The target is a HicB family antitoxin from a type II toxin-antitoxin system of Hymenobacter: MELTVIIQQGEDGWITGQIEQIPAVISQGRTIEELKFMLRDALALYLETQQEMTAKAYQGQAYSRESFGQLNAA

Our starting binder is a nanobody of 124 residues: QVQLQESGGGLVQAGGSLRLSCAASEHTDGIYITGWFRQAPGKEREFVAAIYVVIGKSYYADSVKGRFTISRDNAKRTQYLQMSSLKPEDTAVYYCAASELVTSHLPESFVHYWGQGTQVTVSS

Computed backbone of the complex, before any changes:
């Protein structure tokens, strides 16, 4: 599975990008390359946040972890 | 709906310190970033500082680095801006801000909720 970015030319020369599959993740850049760099950083922050929130939900419970692999492997 | 309320503004001498607080009225589910902006008379509102709610990472405008510290008490749904070594150019209305977006740079257009503002005046 590939993530896609919706890109718009904004005001004052900013380019805005939003991850279509994860709409909370959005960034700006002056170039497409800068935008993609900022989006990868924002996505990493989002995933770290979701991981911490999920782990807190299991606090005090027994559980195990296993790798899920890639979605496009089917 | 999230409502933000600032407190702690006032008059302070240059070189002094002041601590601003911003409390959310209700649960903050879906808020990823909180922070502060400020607006001096006749100027555009500018970014001051922000903190990621869950991971606690913070970042600052260059003009306040080393003098201001943002922090958050998640149990109280309250964020703080500790201002030290204050200068007359720090005089402004300070606004609490919150966003439902995750971004590595918080422009004003990504802010979803604003406080009413609290005046900070730094005398020489």
């Amino acid at each position: 599975m590939e993530l896609t970015v919706i890109i718009q030319q904004g005001e004052d020369g900013w380019i805005t990008g939003q991850i279509e599959q994860i709409p909370a993740v959005i960034s700006q850049g002056r170039t497409i390359e800068e935008l993609k760099f900022m989006l990868r950083d924002a996505l990493a922050l989002y995933l770290e946040t979701q991981q911490e929130m999920t782990a807190k939900a299991y606090q005090g419970q027994a559980y195990s972890r296993e790798s899920f692999g890639q979605l496009n492997a089917a | 709906q999230v409502q933000l309320q600032e407190s702690g503004g006032g008059l302070v001498q240059a070189g002094g310190s002041l601590r601003l607080s911003c409390a959310a009225s209700e649960h903050t589910d879906g808020i990823y970033i909180t922070g502060w902006f400020r607006q001096a008379p006749g100027k555009e509102r500018e970014f001051v500082a922000a903190i990621y709610v869950v991971i606690g990472k913070s970042y600052y405008a260059d003009s306040v680095k080393g003098r201001f510290t943002i922090s958050r008490d998640n149990a109280k749904r309250t964020q703080y801006l500790q201002m030290s070594s204050l200068k007359p150019e720090d005089t402004a209305v300070y606004y609490c801000a919150a966003s439902e977006l995750v971004t590595s740079h918080l422009p004003e257009s990504f802010v979803h909720y604003w406080g009413q503002g609290t005046q900070v005046t730094v005398s020489s």

The site has two parts. Target residues from Met38 to Lys56 present a helical surface, while Thr16, Gln18 and Ile26 to Gln28 lie in strands, with Pro23 to Val25 in a loop. The nanobody's CDR1 and CDR2 loops meet the helical part. Its CDR3 reaches both parts, with Val102 forming backbone hydrogen bonds to target Ala24 and Ile26.

Every structure and outcome we discuss comes from computation, not measurement. Numbering is sequential along each chain, with no antibody scheme. Each variant is built on the best design so far, the reference, and compared with it.

## Variant 1: V54E+P107S

We begin with Val54 in CDR2, which rests against target Thr49, Glu52 and Met53, and Pro107 in CDR3, which lies on target Gln28. All told, the V54E+P107S variant is predicted to bind more strongly, and it becomes the reference.

Glu54 keeps the contacts with Thr49 and Met53 and forms a salt bridge with target Lys56, while Ser107 only grazes Gln28. The charge pair may help, but we cannot separate the two mutations.

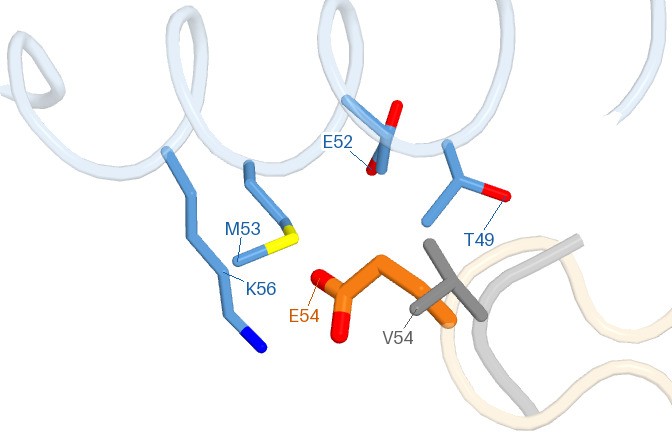
V54E is shown near Thr49, Glu52, Met53 and Lys56, with the old side chain gray, the new one orange and these target residues blue. Dashes in these pictures mark polar contacts in a single prediction; the text goes by what most predictions agree on, which may be fewer bonds.

## Variant 2: F110S

Phe110 in CDR3 lies across the target's strands, touching Thr16, Ile26, Ser27 and Gln28. On this prediction, F110S would make binding much weaker. No reliable pose emerges, plausibly because a small polar serine cannot cover the surface under the ring.

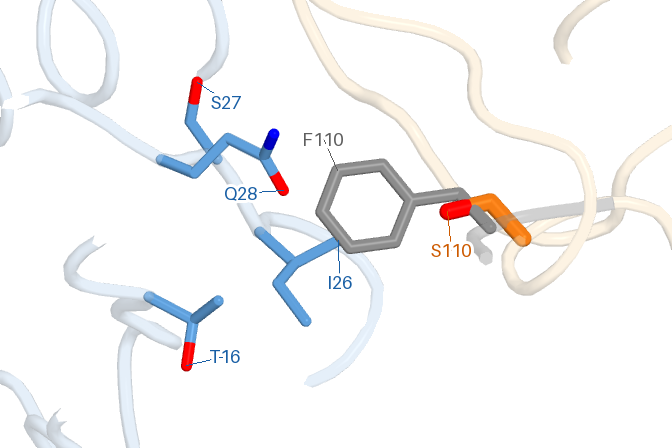
F110S is shown with target Thr16, Ile26, Ser27 and Gln28.

## Variant 3: F110M

Now the same ring on the target's strands gives way to methionine, which is hydrophobic and flexible. Upon F110M, the complex is predicted to form far less readily. We again have no dependable structure, and can infer that hydrophobicity alone is insufficient here.

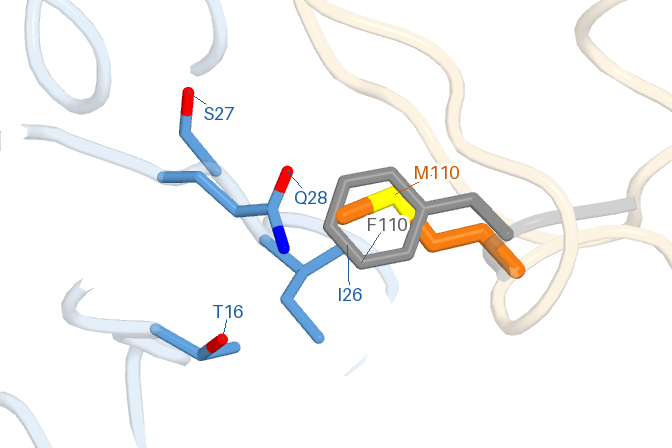
F110M appears beside target Thr16, Ile26, Ser27 and Gln28.

## Variant 4: Y52N+I55V+S104L+F110Q

In the reference, binder Tyr52 touches target Leu45, Ile55 touches target Glu48 and Thr49, and Ser104 hydrogen-bonds to the backbone of target Met38 and Ala42. Phe110 covers the strands. All told, this variant is expected to bind much more weakly.

Its placement is uncertain. Losing Phe110 could be enough, given the single mutations there, so we learn little about the other changes.

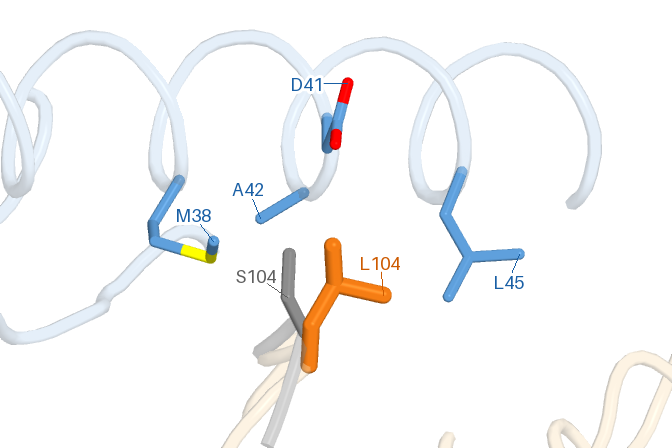
S104L is shown with target Met38, Asp41, Ala42 and Leu45.

## Variant 5: I55L+F110L

Leucine replaces both Ile55, beside target Glu48 and Thr49, and Phe110, on the strands. On this prediction, I55L+F110L would make binding weaker.

Leu55 keeps its neighbours and adds target Leu45. Leu110, however, reaches only target Ile26, and binder Thr103 no longer nestles against that residue. Reduced coverage of the strands is the likelier cause, though neither mutation is isolated.

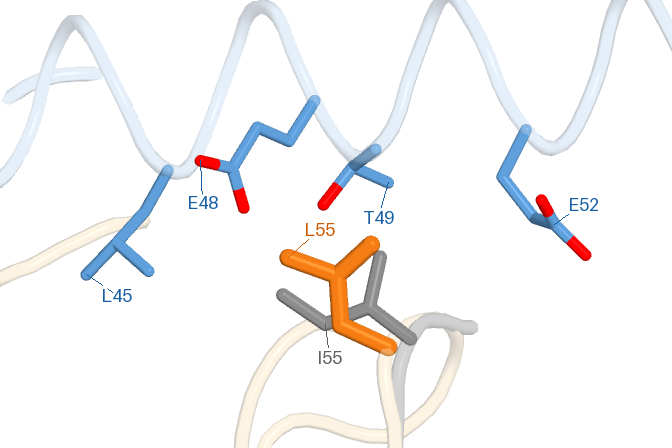
I55L appears beside target Leu45, Glu48, Thr49 and Glu52.

## Variant 6: F110N

Here asparagine takes the place of Phe110 over target Thr16 and Ile26 to Gln28. Upon F110N, the modelled complex forms far less readily. There is no trustworthy pose, but a short amide is probably a poor substitute for a broad nonpolar face.

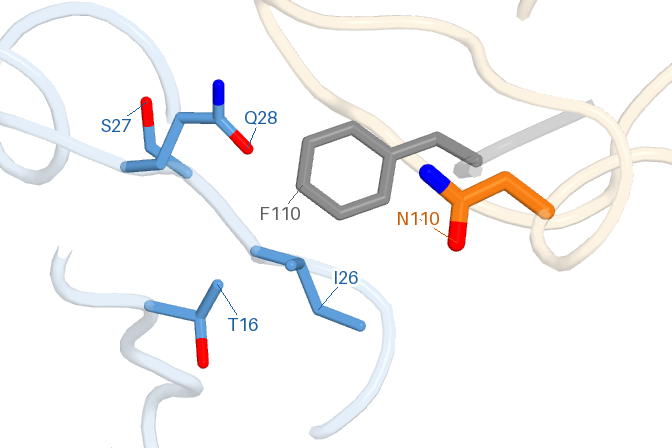
F110N is shown with target Thr16, Ile26, Ser27 and Gln28.

## Variant 7: I55Q+L101M+T103V+S104I

Binder Ile55 meets target Glu48 and Thr49, and Leu101 meets target Ala24 and Ile26. Thr103 hydrogen-bonds to the target backbone at Ile26, as Ser104 does at Met38 and Ala42. All told, this variant is predicted to bind much more weakly.

The binder cannot be placed with confidence. Valine lacks the hydroxyl of Thr103, which offers one possible explanation among several.

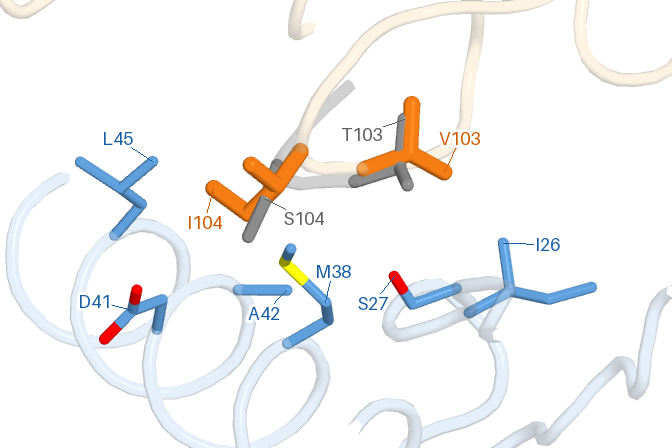
S104I and T103V appear with target Ile26, Ser27, Met38, Asp41, Ala42 and Leu45.

## Variant 8: Y52V+T103E

Binder Tyr52 leans on target Leu45, while Thr103 both touches target Ile26 and hydrogen-bonds to its backbone. On this prediction, Y52V+T103E would make binding weaker.

The new contacts are unresolved. Valine may be too short to reach Leu45, or a charged glutamate may fit poorly against the strand.

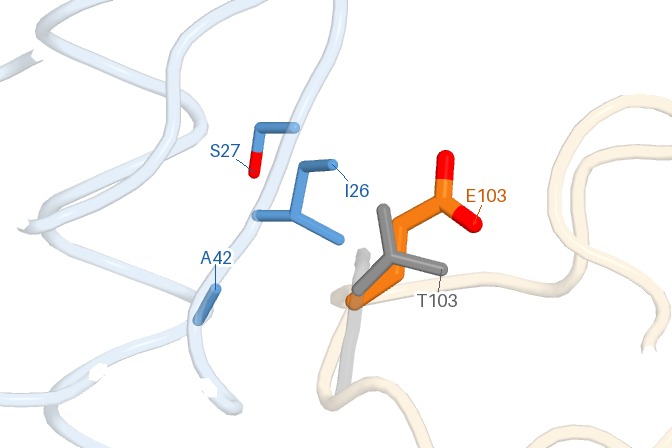
T103E is shown with target Ile26, Ser27 and Ala42.

## Variant 9: E54I+I55P+T103G+S107N

Binder Glu54 pairs with target Lys56, and Ile55 sits on the helical surface. Thr103 holds target Ile26, and Ser107 brushes target Gln28. Upon these mutations, the complex is expected to form far less readily.

No convincing pose results. Proline could distort CDR2 and glycine could loosen CDR3, while isoleucine cannot form a salt bridge, but we cannot apportion the loss.

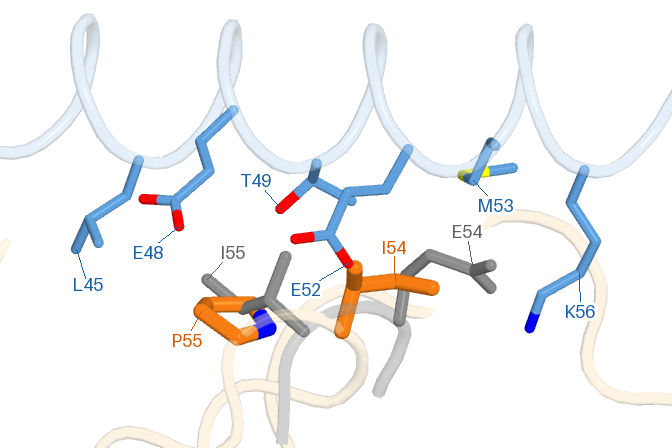
E54I and I55P appear with target Leu45, Glu48, Thr49, Glu52, Met53 and Lys56.

## Variant 10: I55M

This time Ile55, against target Glu48 and Thr49, changes alone. All told, the I55M variant is predicted to bind much more weakly. Without a reliable structure, we can only suggest that compact, branched isoleucine fits the helical surface better than a longer, more mobile chain.

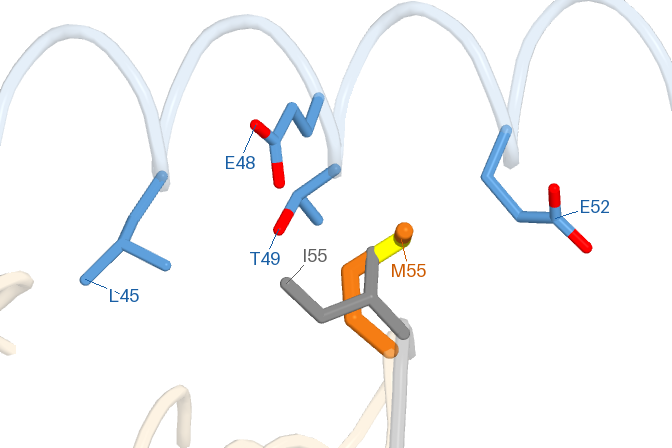
I55M is shown with target Leu45, Glu48, Thr49 and Glu52.

## Variant 11: L101Y

Leu101 in CDR3 contacts target Ala24 and Ile26, where loop meets strand. On this prediction, L101Y would make binding much stronger, so we carry it forward in the reference.

Tyr101 touches the same residues, so the contacts alone do not explain the gain. Perhaps its flat ring covers this nonpolar patch more fully.

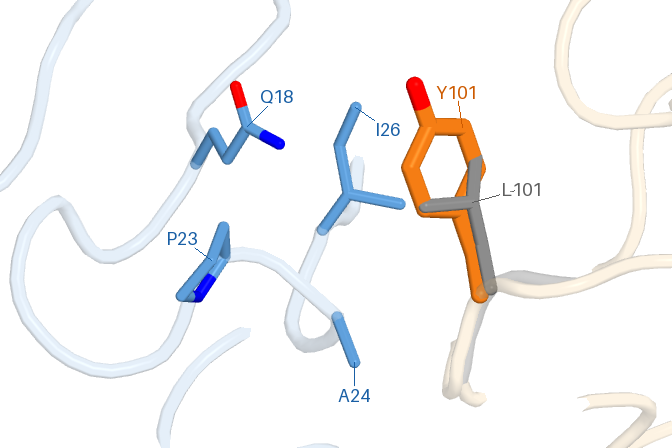
L101Y appears beside target Gln18, Pro23, Ala24 and Ile26.

## Variant 12: K57R

Lys57 in CDR2 forms a salt bridge with target Glu48. Upon K57R, the complex is predicted to form about as readily, and the reference keeps lysine. Arginine makes the same bridge, which suggests that either positive side chain serves.

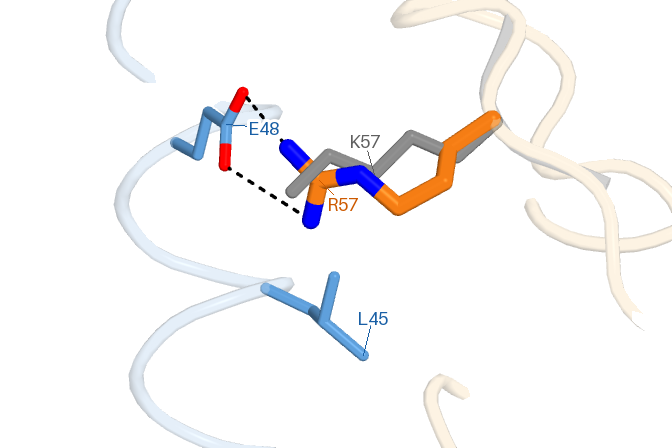
K57R is shown with target Leu45 and Glu48.

## Variant 13: Y52F+G56D+Y59N+S104V

Binder Tyr52 touches target Leu45, and Ser104 now lies against target Asp41. Gly56 and Tyr59 in CDR2 make no consistent contact. All told, this variant is predicted to bind more strongly, and all four mutations enter the reference.

Phe52 retains Leu45, while Asp56 and Asn59 still have no steady partner. Val104 fits against target Met38, Asp41 and Ala42, and binder Lys57 trades its salt bridge for contact with Leu45. The added nonpolar packing at 104 is a plausible reason, although no variant isolates it.

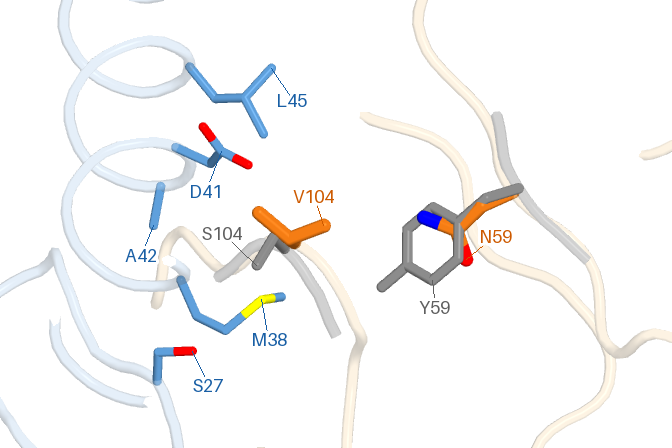
S104V and Y59N appear with target Ser27, Met38, Asp41, Ala42 and Leu45.

## Variant 14: K57R

We return to binder Lys57, which now rests on target Leu45. On this prediction, K57R would make binding essentially no different, and the reference stands. Arg57 only skims target Leu45 and Glu48, so the exact contacts here seem to matter little.

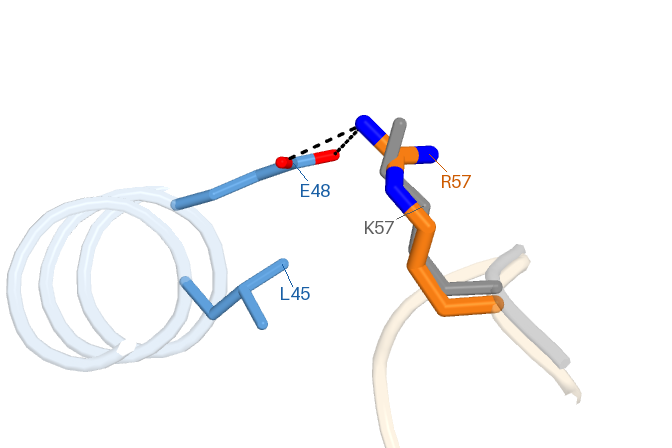
K57R appears beside target Leu45 and Glu48.

## Variant 15: F52Y+E54Y+V104T+F110H

Binder Phe52 touches target Leu45, Glu54 pairs with target Lys56, and Val104 meets target Met38, Asp41 and Ala42. Phe110 covers target Thr16, Ile26 and Ser27. Upon these mutations, the modelled complex forms far less readily.

Tyr52 keeps Leu45, but Tyr54 loses the salt bridge, and Thr104 touches Asp41 and Leu45 instead of Met38 and Ala42. His110 rests on Ile26 and hydrogen-bonds to Thr16, and binder Ser107 gains a hydrogen bond to target Gln28. These polar contacts apparently cannot offset the combined losses.

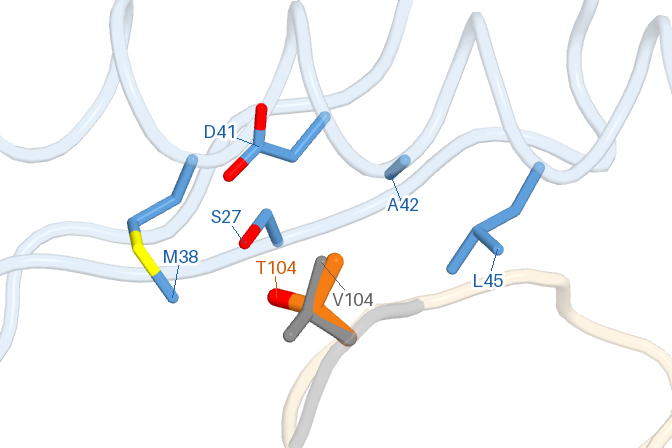
V104T is shown with target Ser27, Met38, Asp41, Ala42 and Leu45.

## Variant 16: E54V+H105Y

Binder Glu54 touches target Thr49 and Met53 while pairing with Lys56, and His105 in CDR3 scarcely reaches target Met38. All told, the E54V+H105Y variant is predicted to bind about as strongly, and the reference is unchanged.

Val54 exchanges the salt bridge for contact with target Glu52, and Tyr105 settles against Met38. Either the effects cancel or neither matters much, so the bridge appears dispensable here.

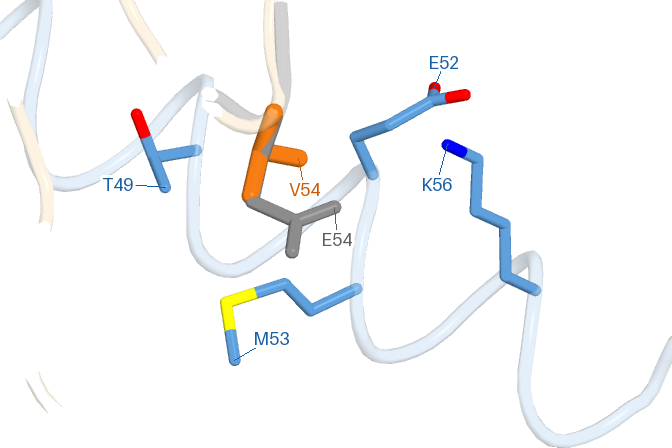
E54V appears beside target Thr49, Glu52, Met53 and Lys56.

## Variant 17: Y32K+F52W+E54V+Y101Q

Tyr32 in CDR1 touches target Thr49 and hydrogen-bonds to Gln50. Binder Phe52 meets target Leu45, Glu54 pairs with target Lys56, and Tyr101 covers target Ala24 and Ile26. On this prediction, the four mutations would make binding much weaker.

Lys32 has no lasting contact, Trp52 hardly reaches Leu45, and Val54 lacks the bridge. Gln101 keeps its neighbours but has no ring. Lost aromatic packing is a likely cause, though we cannot single out a position.

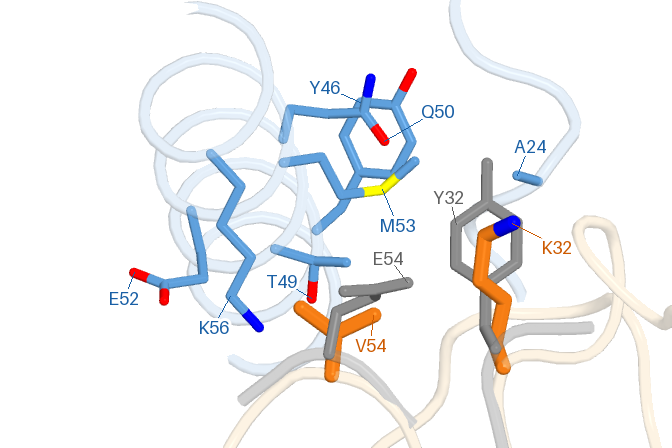
E54V and Y32K appear with target Ala24, Tyr46, Thr49, Gln50, Glu52, Met53 and Lys56.

## The final design

The best design is variant 13, which carries Y52F+V54E+G56D+Y59N+L101Y+S104V+P107S relative to the start: QVQLQESGGGLVQAGGSLRLSCAASEHTDGIYITGWFRQAPGKEREFVAAIFVEIDKSNYADSVKGRFTISRDNAKRTQYLQMSSLKPEDTAVYYCAASEYVTVHLSESFVHYWGQGTQVTVSS

It is predicted to bind much more strongly than the starting nanobody, and its interface is modelled with confidence.

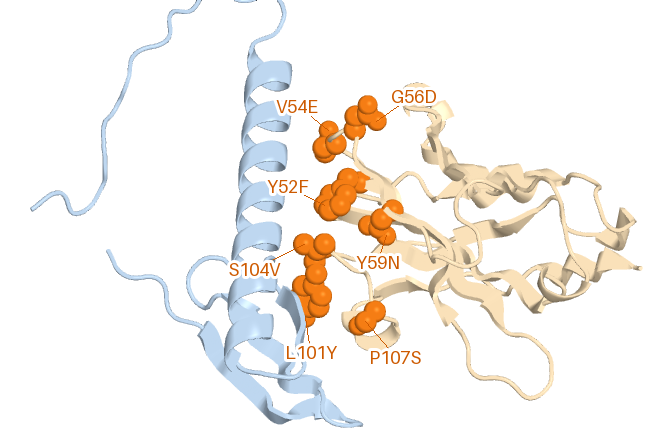
The whole final complex shows the target in pale blue and the binder in pale orange, with side chains that differ from the start as orange spheres.

So what does this target want from a binder? Along its loop and strands, the predictions favor aromatic side chains in CDR3. Tyr101 gives the only gain traced to a single mutation, and every variant that replaces Phe110 fares worse. Between them, Val102 pairs with the target backbone and is never varied, while Thr103 looks worth keeping, although it changes only alongside other mutations.

On the helical surface, the predictions favor binder Ile55 and, on evidence from combined mutations, Tyr32, phenylalanine or tyrosine at 52, and a small nonpolar valine at 104. Charge seems more negotiable: binder Glu54 suits target Lys56 without appearing essential, and position 57 accepts lysine or arginine. What the predictions most clearly discourage is methionine at 55 or 110, or a small polar side chain in place of the Phe110 ring.